Fitting a nanobody to the loops of an autolysin

How do you cover a greasy patch when acids and bare backbone lie right beside it? This site on a Bacillales autolysin is mostly loop, with isoleucine and leucine side chains set among aspartates. A binder has to shield the hydrocarbon from water without burying polar groups that it cannot pair.

The target sequence: MKIIQKNFQFLESFEPLEKVQNIIVHHTSRAHMTADECHEFHQKERGWSGIGYNYFIEKNGNIIEGRGQHVGAHAYGHNRTSIGICITGDFDIETPTNQQWTSFLWLSSYMMKLYNLQPNQVLGHRELEGVQKSCPGILIDLDEVRSQVMEYITM

The starting binder, a nanobody: QVQLVESGGGLVQAGGSLRLSCAASGRTSSTDLLGWFRQAPGKERDIVAAILIDKDKIYYADSVKGRFTISRDNAKNTVYLQMNSLKPEDTAVYYCNAASRRRGTRETYSSWGQGTQVTVSS

Predicted structure:
């Protein structure tokens, strides 16, 4: 497994992440959005510097570096203390591919080792206080996600 | 494969109630989720409530908890959404959705109803 660098053009530089307390899981709510399309969408439709996620997992399981280990724009009030991993899809109506799921588990374990995190620090966006949406999708059972992350890191 | 027909929408005053119905027909045996979604003008579609059939669990969006109740009648292949204490922000087109698993895979696909308008006046 590896993290692909696409050399996105950001309109500004970002602060490095110093204290990561969580991995926060997102979806795009779009069945077919690529990392390049997400970068353009965040720039052109939201007025952001570029893709807000730290990492983006495409339908084929490719792990694309977004903002990497820098402060993202993915979870209001949590950007400075979290890694945002977006898995592209609309998981209110579908499920991730096997390749996406394999990549998510690998990436989560890699980030957990890097930032000394435990499985209970892997959260879905909707689990954050004050969030009123279903992200990362209702078909994603977040207790099951944490259970599978635990199983993965103990292999 | 699954065909869905919604009914029960309409105009109601704030504080009022409506009951939406979604009649399902066709192949329903591989369905993982039956749910209600809504879309207000100019906004993205949002999930409102869902029955997760394999997990025997019900999900409600925070904005509707305690006010809306999803249920189903398996004999009639019908899913209901009882909407109480309606607010103007509940105004939207409401869609019924069935998420079904493709045979022999983990992939799912959605079937949607045509939508029913709910308008809550202040």
């Amino acid at each position: 497994m590896k993290i692909i660098q696409k050399n996105f053009q950001f309109l500004e530089s970002f602060e490095p992440l110093e204290k990561v307390q969580n991995i926060i899981v997102h979806h795009t709510s779009r069945a077919h959005m690529t990392a390049d399309e997400c970068h353009e969408f965040h720039q052109k439709e939201r007025g952001w510097s570029g893709i807000g996620y730290n990492y983006f997992i495409e339908k084929n399981g490719n792990i694309i570096e977004g903002r990497g280990q820098h402060v993202g724009a993915h979870a209001y009030g949590h950007n400075r203390t979290s890694i945002g991993i977006c898995i592209t899809g609309d998981f209110d109506i579908e499920t991730p591919t096997n390749q996406q799921w394999t990549s998510f588990l690998w990436l989560s374990s890699y980030m957990m080792k890097l930032y000394n995190l435990q499985p209970n620090q892997v959260l879905g966006h909707r689990e954050l206080e004050g969030v009123q949406k279903s992200c990362p999708g209702i078909l994603i059972d977040l207790d099951e996600v944490r259970s599978q992350v635990m199983e993965y890191i103990t292999m | 494969q699954v065909q869905l027909v919604e009914s029960g929408g309409g105009l109601v005053q704030a504080g009022g109630s409506l009951r939406l119905s979604c009649a399902a027909s066709g192949r329903t045996s591989s369905t993982d989720l039956l749910g209600w979604f809504r879309q207000a003008p100019g906004k993205e579609r949002d999930i409102v409530a869902a029955i997760l059939i394999d997990k025997d669990k019900i999900y409600y969006a925070d904005s509707v908890k305690g006010r809306f109740t999803i249920s189903r009648d398996n004999a009639k292949n019908t899913v209901y959404l009882q909407m109480n204490s309606l607010k103007p922000e509940d105004t939207a087109v409401y869609y019924c959705n069935a998420a079904s698993r493709r045979r022999g895979t983990r992939e799912t696909y959605s079937s949607w109803g045509q939508g029913t308008q709910v308008t809550v006046s202040s």

Numbering runs sequentially along each chain, with no antibody scheme. The structures and effects described here all come from computation, and none has been checked at the bench.

At the start, the binder's framework residues Phe37, Ile47 and Trp112 lie against target residues Asp92, Ile93 and Ile138. Its CDR1 and CDR2 loops cover the target's Ile138 and Leu139, while CDR3 hydrogen-bonds along Ile93 and Thr95. Each mutant is built on the running best and compared with it.

1. Two changes are made to the binder: K55L and S110R. Lys55 in CDR2 grazes the target's Asp141, and Ser110 in CDR3 hydrogen-bonds to the target's Ile93 backbone. The predicted outcome is a decline in binding, so the starting design stays. The mutant has no reliable pose. Arginine may be too long for serine's place, though losing a positive charge near Asp141 could also matter.

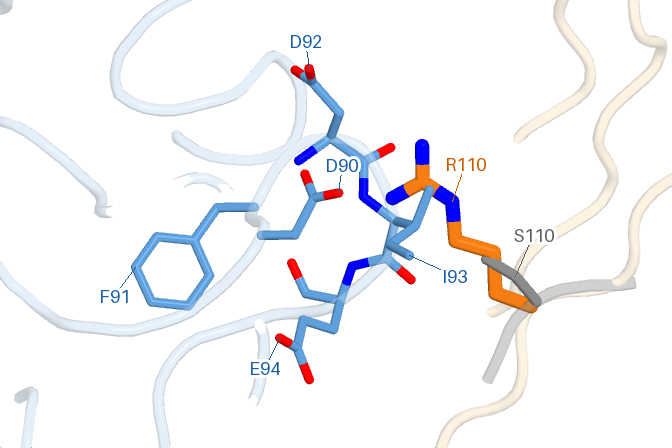
S110R overlaid on the earlier pose near target Asp92, Ile93 and Glu94, with the old side chain gray, the new one orange and the target's residues blue. Here and below, any dashes link polar atoms that lie close in one sampled model; the text follows the consensus of the predictions, so the two can differ.

2. Leu33 in CDR1 rests on the target's Ile138 and Leu139, which contrasts with the faint contact of Ala99 in CDR3 with Ile93 and Leu139. L33K with A99V makes predicted binding stronger, and both are carried forward. Lys33 keeps contact with Leu139 and adds a hydrogen bond to the target's Asp92 backbone, while Val99 settles against Ile93 and Leu139. Lysine's greasy stem and polar tip seem to suit this mixed surface, and valine probably fills spare room. Either could supply the gain.

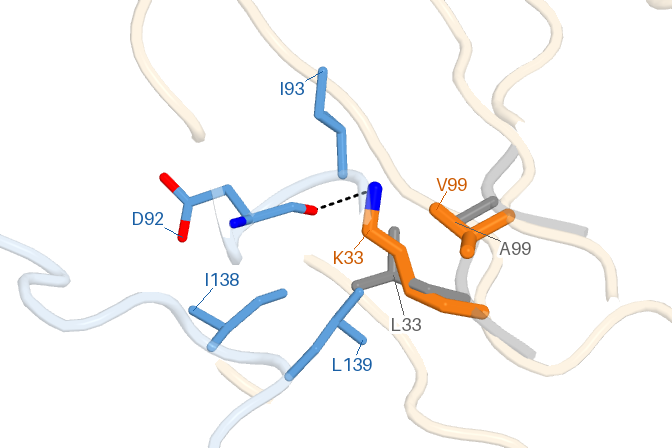
L33K and A99V with target Asp92, Ile93, Ile138 and Leu139.

3. V99I and S110T each add a carbon, one against the target's Ile93 and Leu139, the other at the hydrogen bond to the Ile93 backbone. Per the model, the pair probably lowers affinity sharply, and it is dropped. No dependable pose emerges. Threonine keeps a hydroxyl, so crowding at one position or both is a plausible cause.

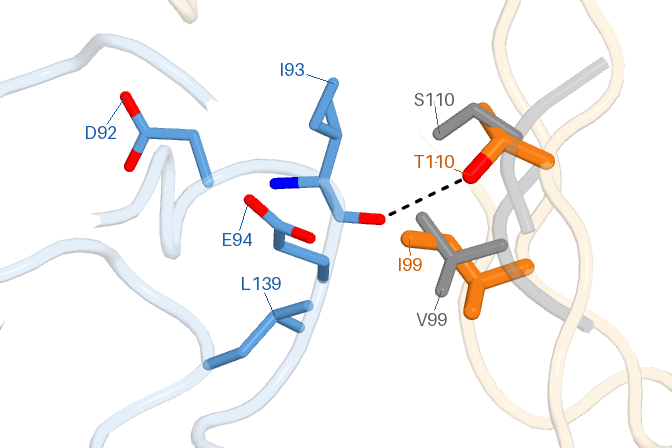
V99I and S110T beside target Asp92, Ile93, Glu94 and Leu139.

4. K33V replaces the lysine that bonds to the target's Asp92 backbone and touches Leu139. R106I replaces a CDR3 arginine that now only brushes the target's Thr95 and Asn98. Taken together, they appear to disfavor predicted binding strongly and are set aside. The mutant's placement is uncertain. Valine cannot make lysine's hydrogen bond, though R106I may share the blame.

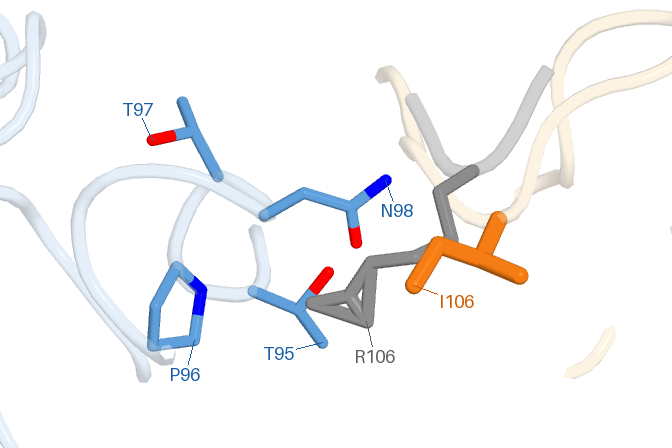
R106I near target Thr95, Thr97 and Asn98.

5. D32L changes a CDR1 residue with no lasting target contact, and R106D reverses the charge at the edge of the target's Thr95 and Asn98. This pair seems to help binding in the model and joins the running best. Leu32 still makes no consistent contact, and Asp106 touches the same residues just as lightly. The contacts do not explain the gain.

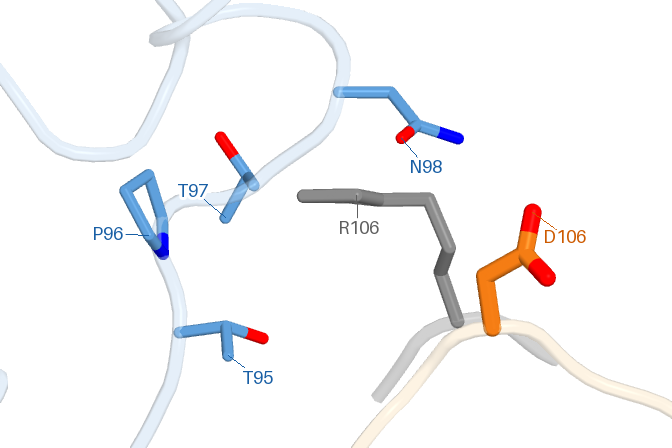
R106D near target Thr95, Thr97 and Asn98.

6. Tyr59 in CDR2 lies on the target's Ile138, and Thr108 in CDR3 hydrogen-bonds to the target's Thr95, including its backbone. Carrying Y59D and T108S, the binder forms a predicted interaction far weaker than that of the running best, which stands. No pose is trustworthy. Serine retains the hydroxyl, so the likelier problem is trading an aromatic ring for a charge beside greasy Ile138.

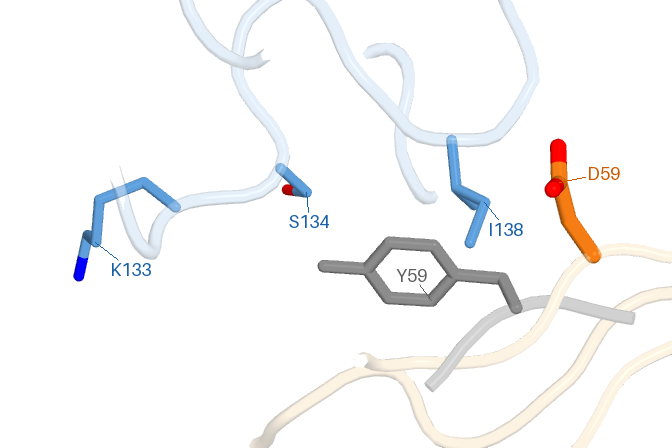
Y59D with target Lys133, Ser134 and Ile138.

7. The changes here are L52N, at a CDR2 leucine touching the target's Ile138, and T108I, at the threonine bonded to the target's Thr95. The computed outcome is a steep decline, and neither is kept. The mutant finds no settled position. Both changes plausibly mismatch their partners, putting an amide against hydrocarbon and hydrocarbon against polar groups.

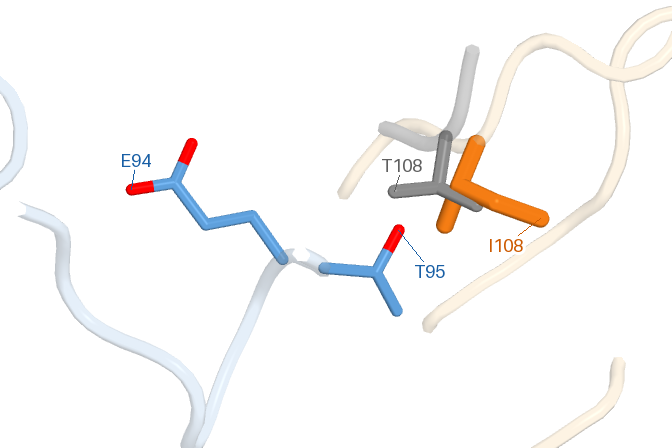
T108I beside target Glu94 and Thr95.

8. T108I is now paired with S110D, replacing the hydroxyls that hold the target's Thr95 and Ile93. This makes predicted binding much weaker, leaving the running best in place. Again the pose is unresolved. Neither new side chain normally donates a hydrogen bond, so CDR3 probably loses its hold on this loop.

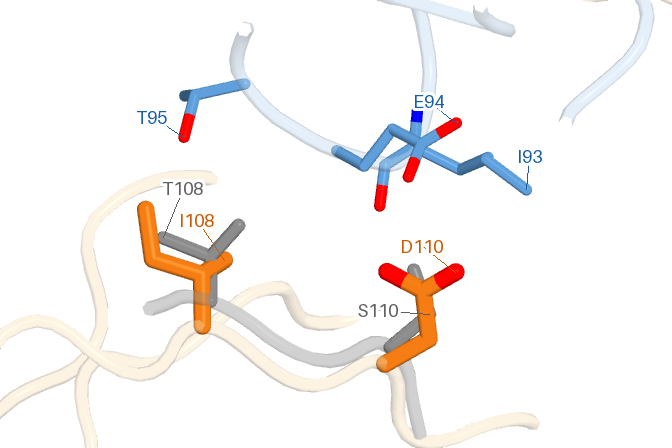
T108I and S110D overlaid on the earlier pose at target Ile93, Glu94 and Thr95.

9. Lys57 in CDR2 forms salt bridges with the target's Asp141 and Asp143, and Ser110 bonds to the target's Ile93 backbone. According to the model, K57R with S110D probably cuts affinity severely, so the mutant is discarded. Arg57 only skims Asp141. Asp110 leans on Ile93 without the hydrogen bond, and the binder's Thr108 loses a bond to Thr95. Positive charge alone apparently does not preserve the salt bridges, although Asp110 may have shifted the whole interface.

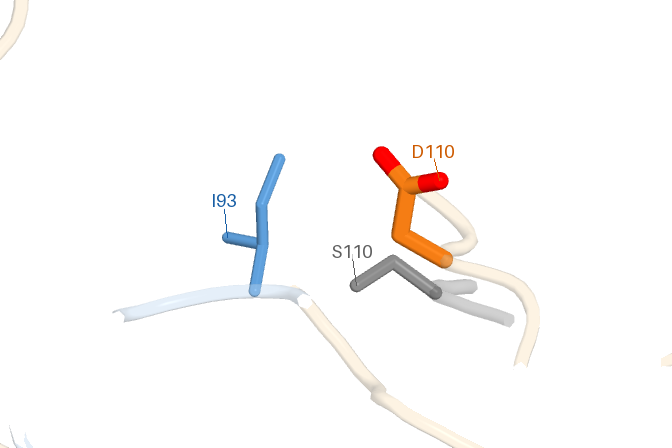
S110D next to target Ile93.

10. V99A restores alanine where valine meets the target's Ile93 and Leu139, and T108V swaps the hydroxyl bonded to the target's Thr95 for a methyl. As a pair, they appear to disfavor binding in the prediction and are not adopted. Ala99 reaches Leu139 but no longer Ile93, and Val108 touches Thr95 without hydrogen bonding. Valine is nearly threonine's shape, which suggests that the hydroxyl matters, but the lost packing at 99 may count too.

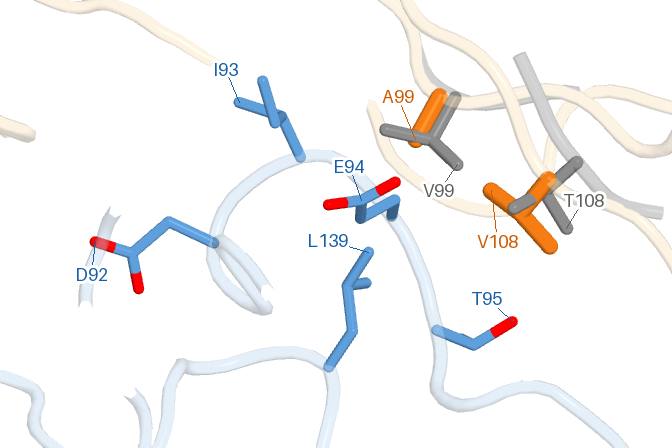
T108V and V99A with target Ile93, Thr95 and Leu139.

11. K57N replaces the lysine paired with the target's Asp141 and Asp143, while V99W replaces the valine against the target's Ile93 and Leu139. The combination seems to hurt modelled binding badly and goes no further. No convincing pose is found. Asparagine cannot form salt bridges, and tryptophan is probably too large for valine's space.

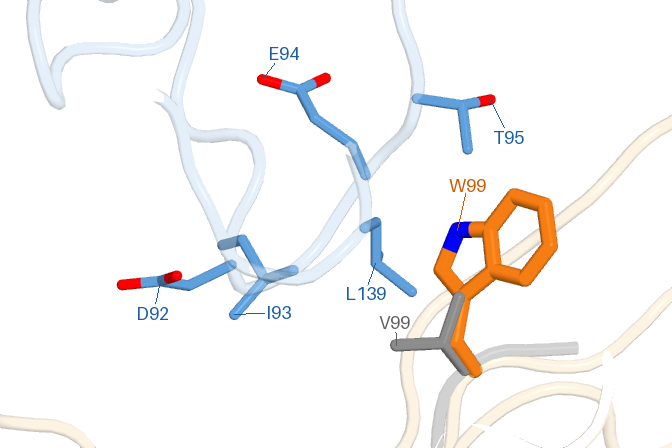
V99W overlaid on the earlier pose among target Asp92, Ile93, Thr95 and Leu139.

12. Asn97 in CDR3 lightly touches the target's Asp92 and Ile93, near Ser110's bond to the Ile93 backbone. With N97H and S110V, the binder's predicted interaction is much weaker than that of the running best, which is retained. The pose cannot be pinned down. Valine lacks serine's hydroxyl, and histidine may add unwelcome bulk.

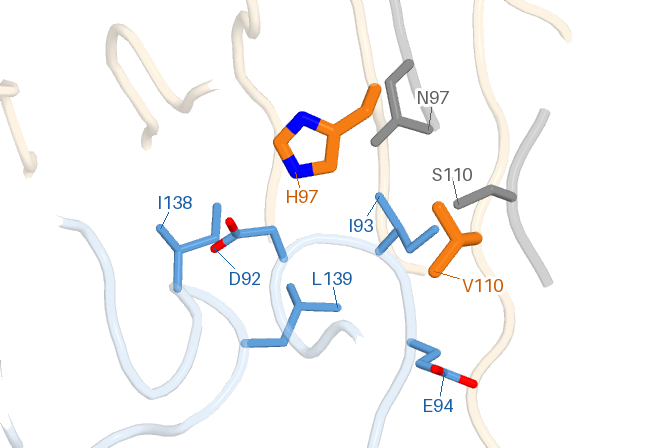
S110V and N97H with target Asp92, Ile93 and Glu94.

13. The binder receives L52Q, where leucine covers the target's Ile138, and S110F, where serine bonds to the target's Ile93 backbone. The expected outcome is a large decline, and both are left behind. There is no credible pose. Glutamine is probably a poorer cover for Ile138, and phenylalanine brings bulk with no hydrogen-bond donor.

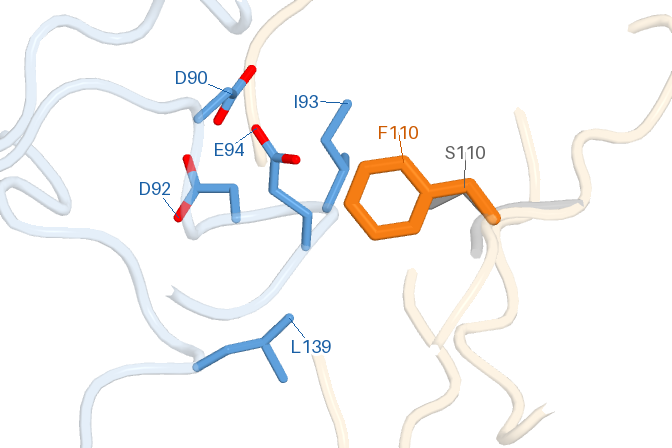
S110F overlaid on the earlier pose near target Asp92, Ile93 and Leu139.

14. Y59W enlarges the ring on the target's Ile138, and T108S trims a methyl from the residue bonded to the target's Thr95. Together they make computed binding stronger and become part of the running best. Trp59 spans the target's Ser134 and Ile138, and Ser108 preserves the hydrogen bonding to Thr95. The binder's Asp106 gains a bond to the target's Asn98 backbone, while its Asp62 loses contact with Gln132. Mutant 6 differs only in having aspartate at 59, so tryptophan clearly fares better there than aspartate. The gain over tyrosine cannot be separated from T108S.

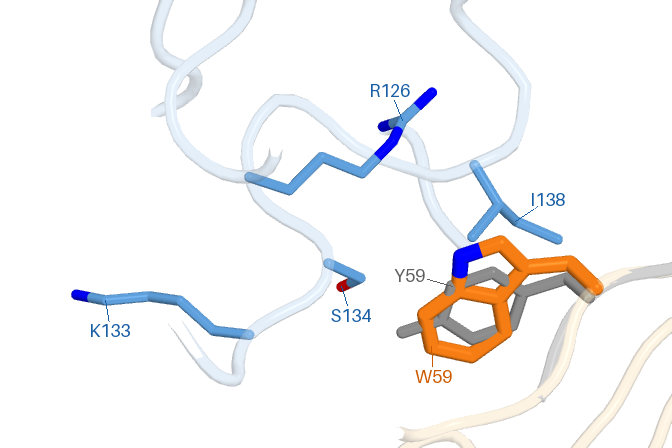
Y59W with target Arg126, Lys133, Ser134 and Ile138.

15. S108R and S110Y replace the serines that hydrogen-bond to the target's Thr95 and Ile93. In the model, they probably lower affinity a great deal, and the running best holds. The mutant has no well-defined pose. Both side chains can donate hydrogen bonds, but likely reach too far for such a close approach to the backbone.

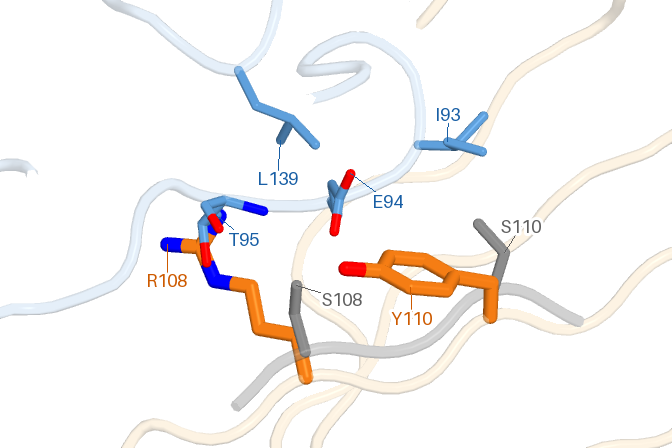
S108R and S110Y overlaid on the earlier pose by target Ile93, Glu94 and Thr95.

The best design overall is mutant 14, carrying D32L, L33K, Y59W, A99V, R106D and T108S. It is predicted to bind far better than the start, with moderate confidence in the interface.

Its sequence: QVQLVESGGGLVQAGGSLRLSCAASGRTSSTLKLGWFRQAPGKERDIVAAILIDKDKIWYADSVKGRFTISRDNAKNTVYLQMNSLKPEDTAVYYCNAVSRRRGTDESYSSWGQGTQVTVSS

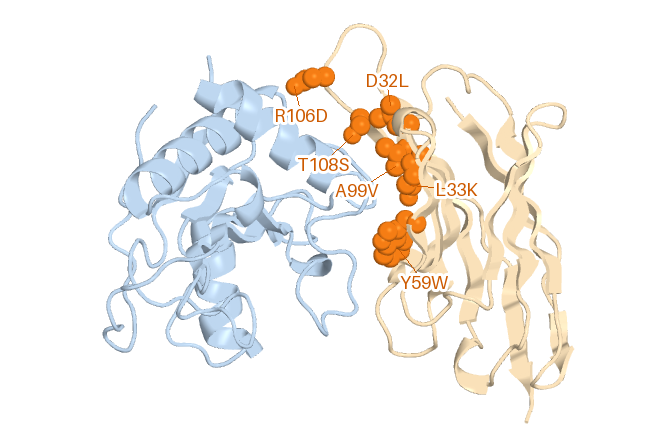
The final complex, with the target pale blue, the binder pale orange and side chains that differ from the start as orange spheres.

What does this target want? Since changes came in pairs, each preference is an inference. The predictions favor small hydroxyl side chains facing the target's Ile93 and Thr95: serine at binder position 110, and serine or threonine at 108. Every mutant that replaces Ser110 fares worse, even with threonine.

For the greasy patch, they favor valine at 99 against the target's Ile93 and Leu139, and an aromatic ring at 59 over Ile138. The binder's Phe37, Ile47 and Trp112 complete the cover, though they are never varied. Around it, the predictions favor lysine at 33 for the target's Asp92 backbone and lysine at 57 for Asp141, with the binder's Asp106 reaching Asn98. They disfavor bulk or loss of the hydroxyl at 108 and 110, anything larger than valine at 99, an acid at 59, and amides in place of Leu52.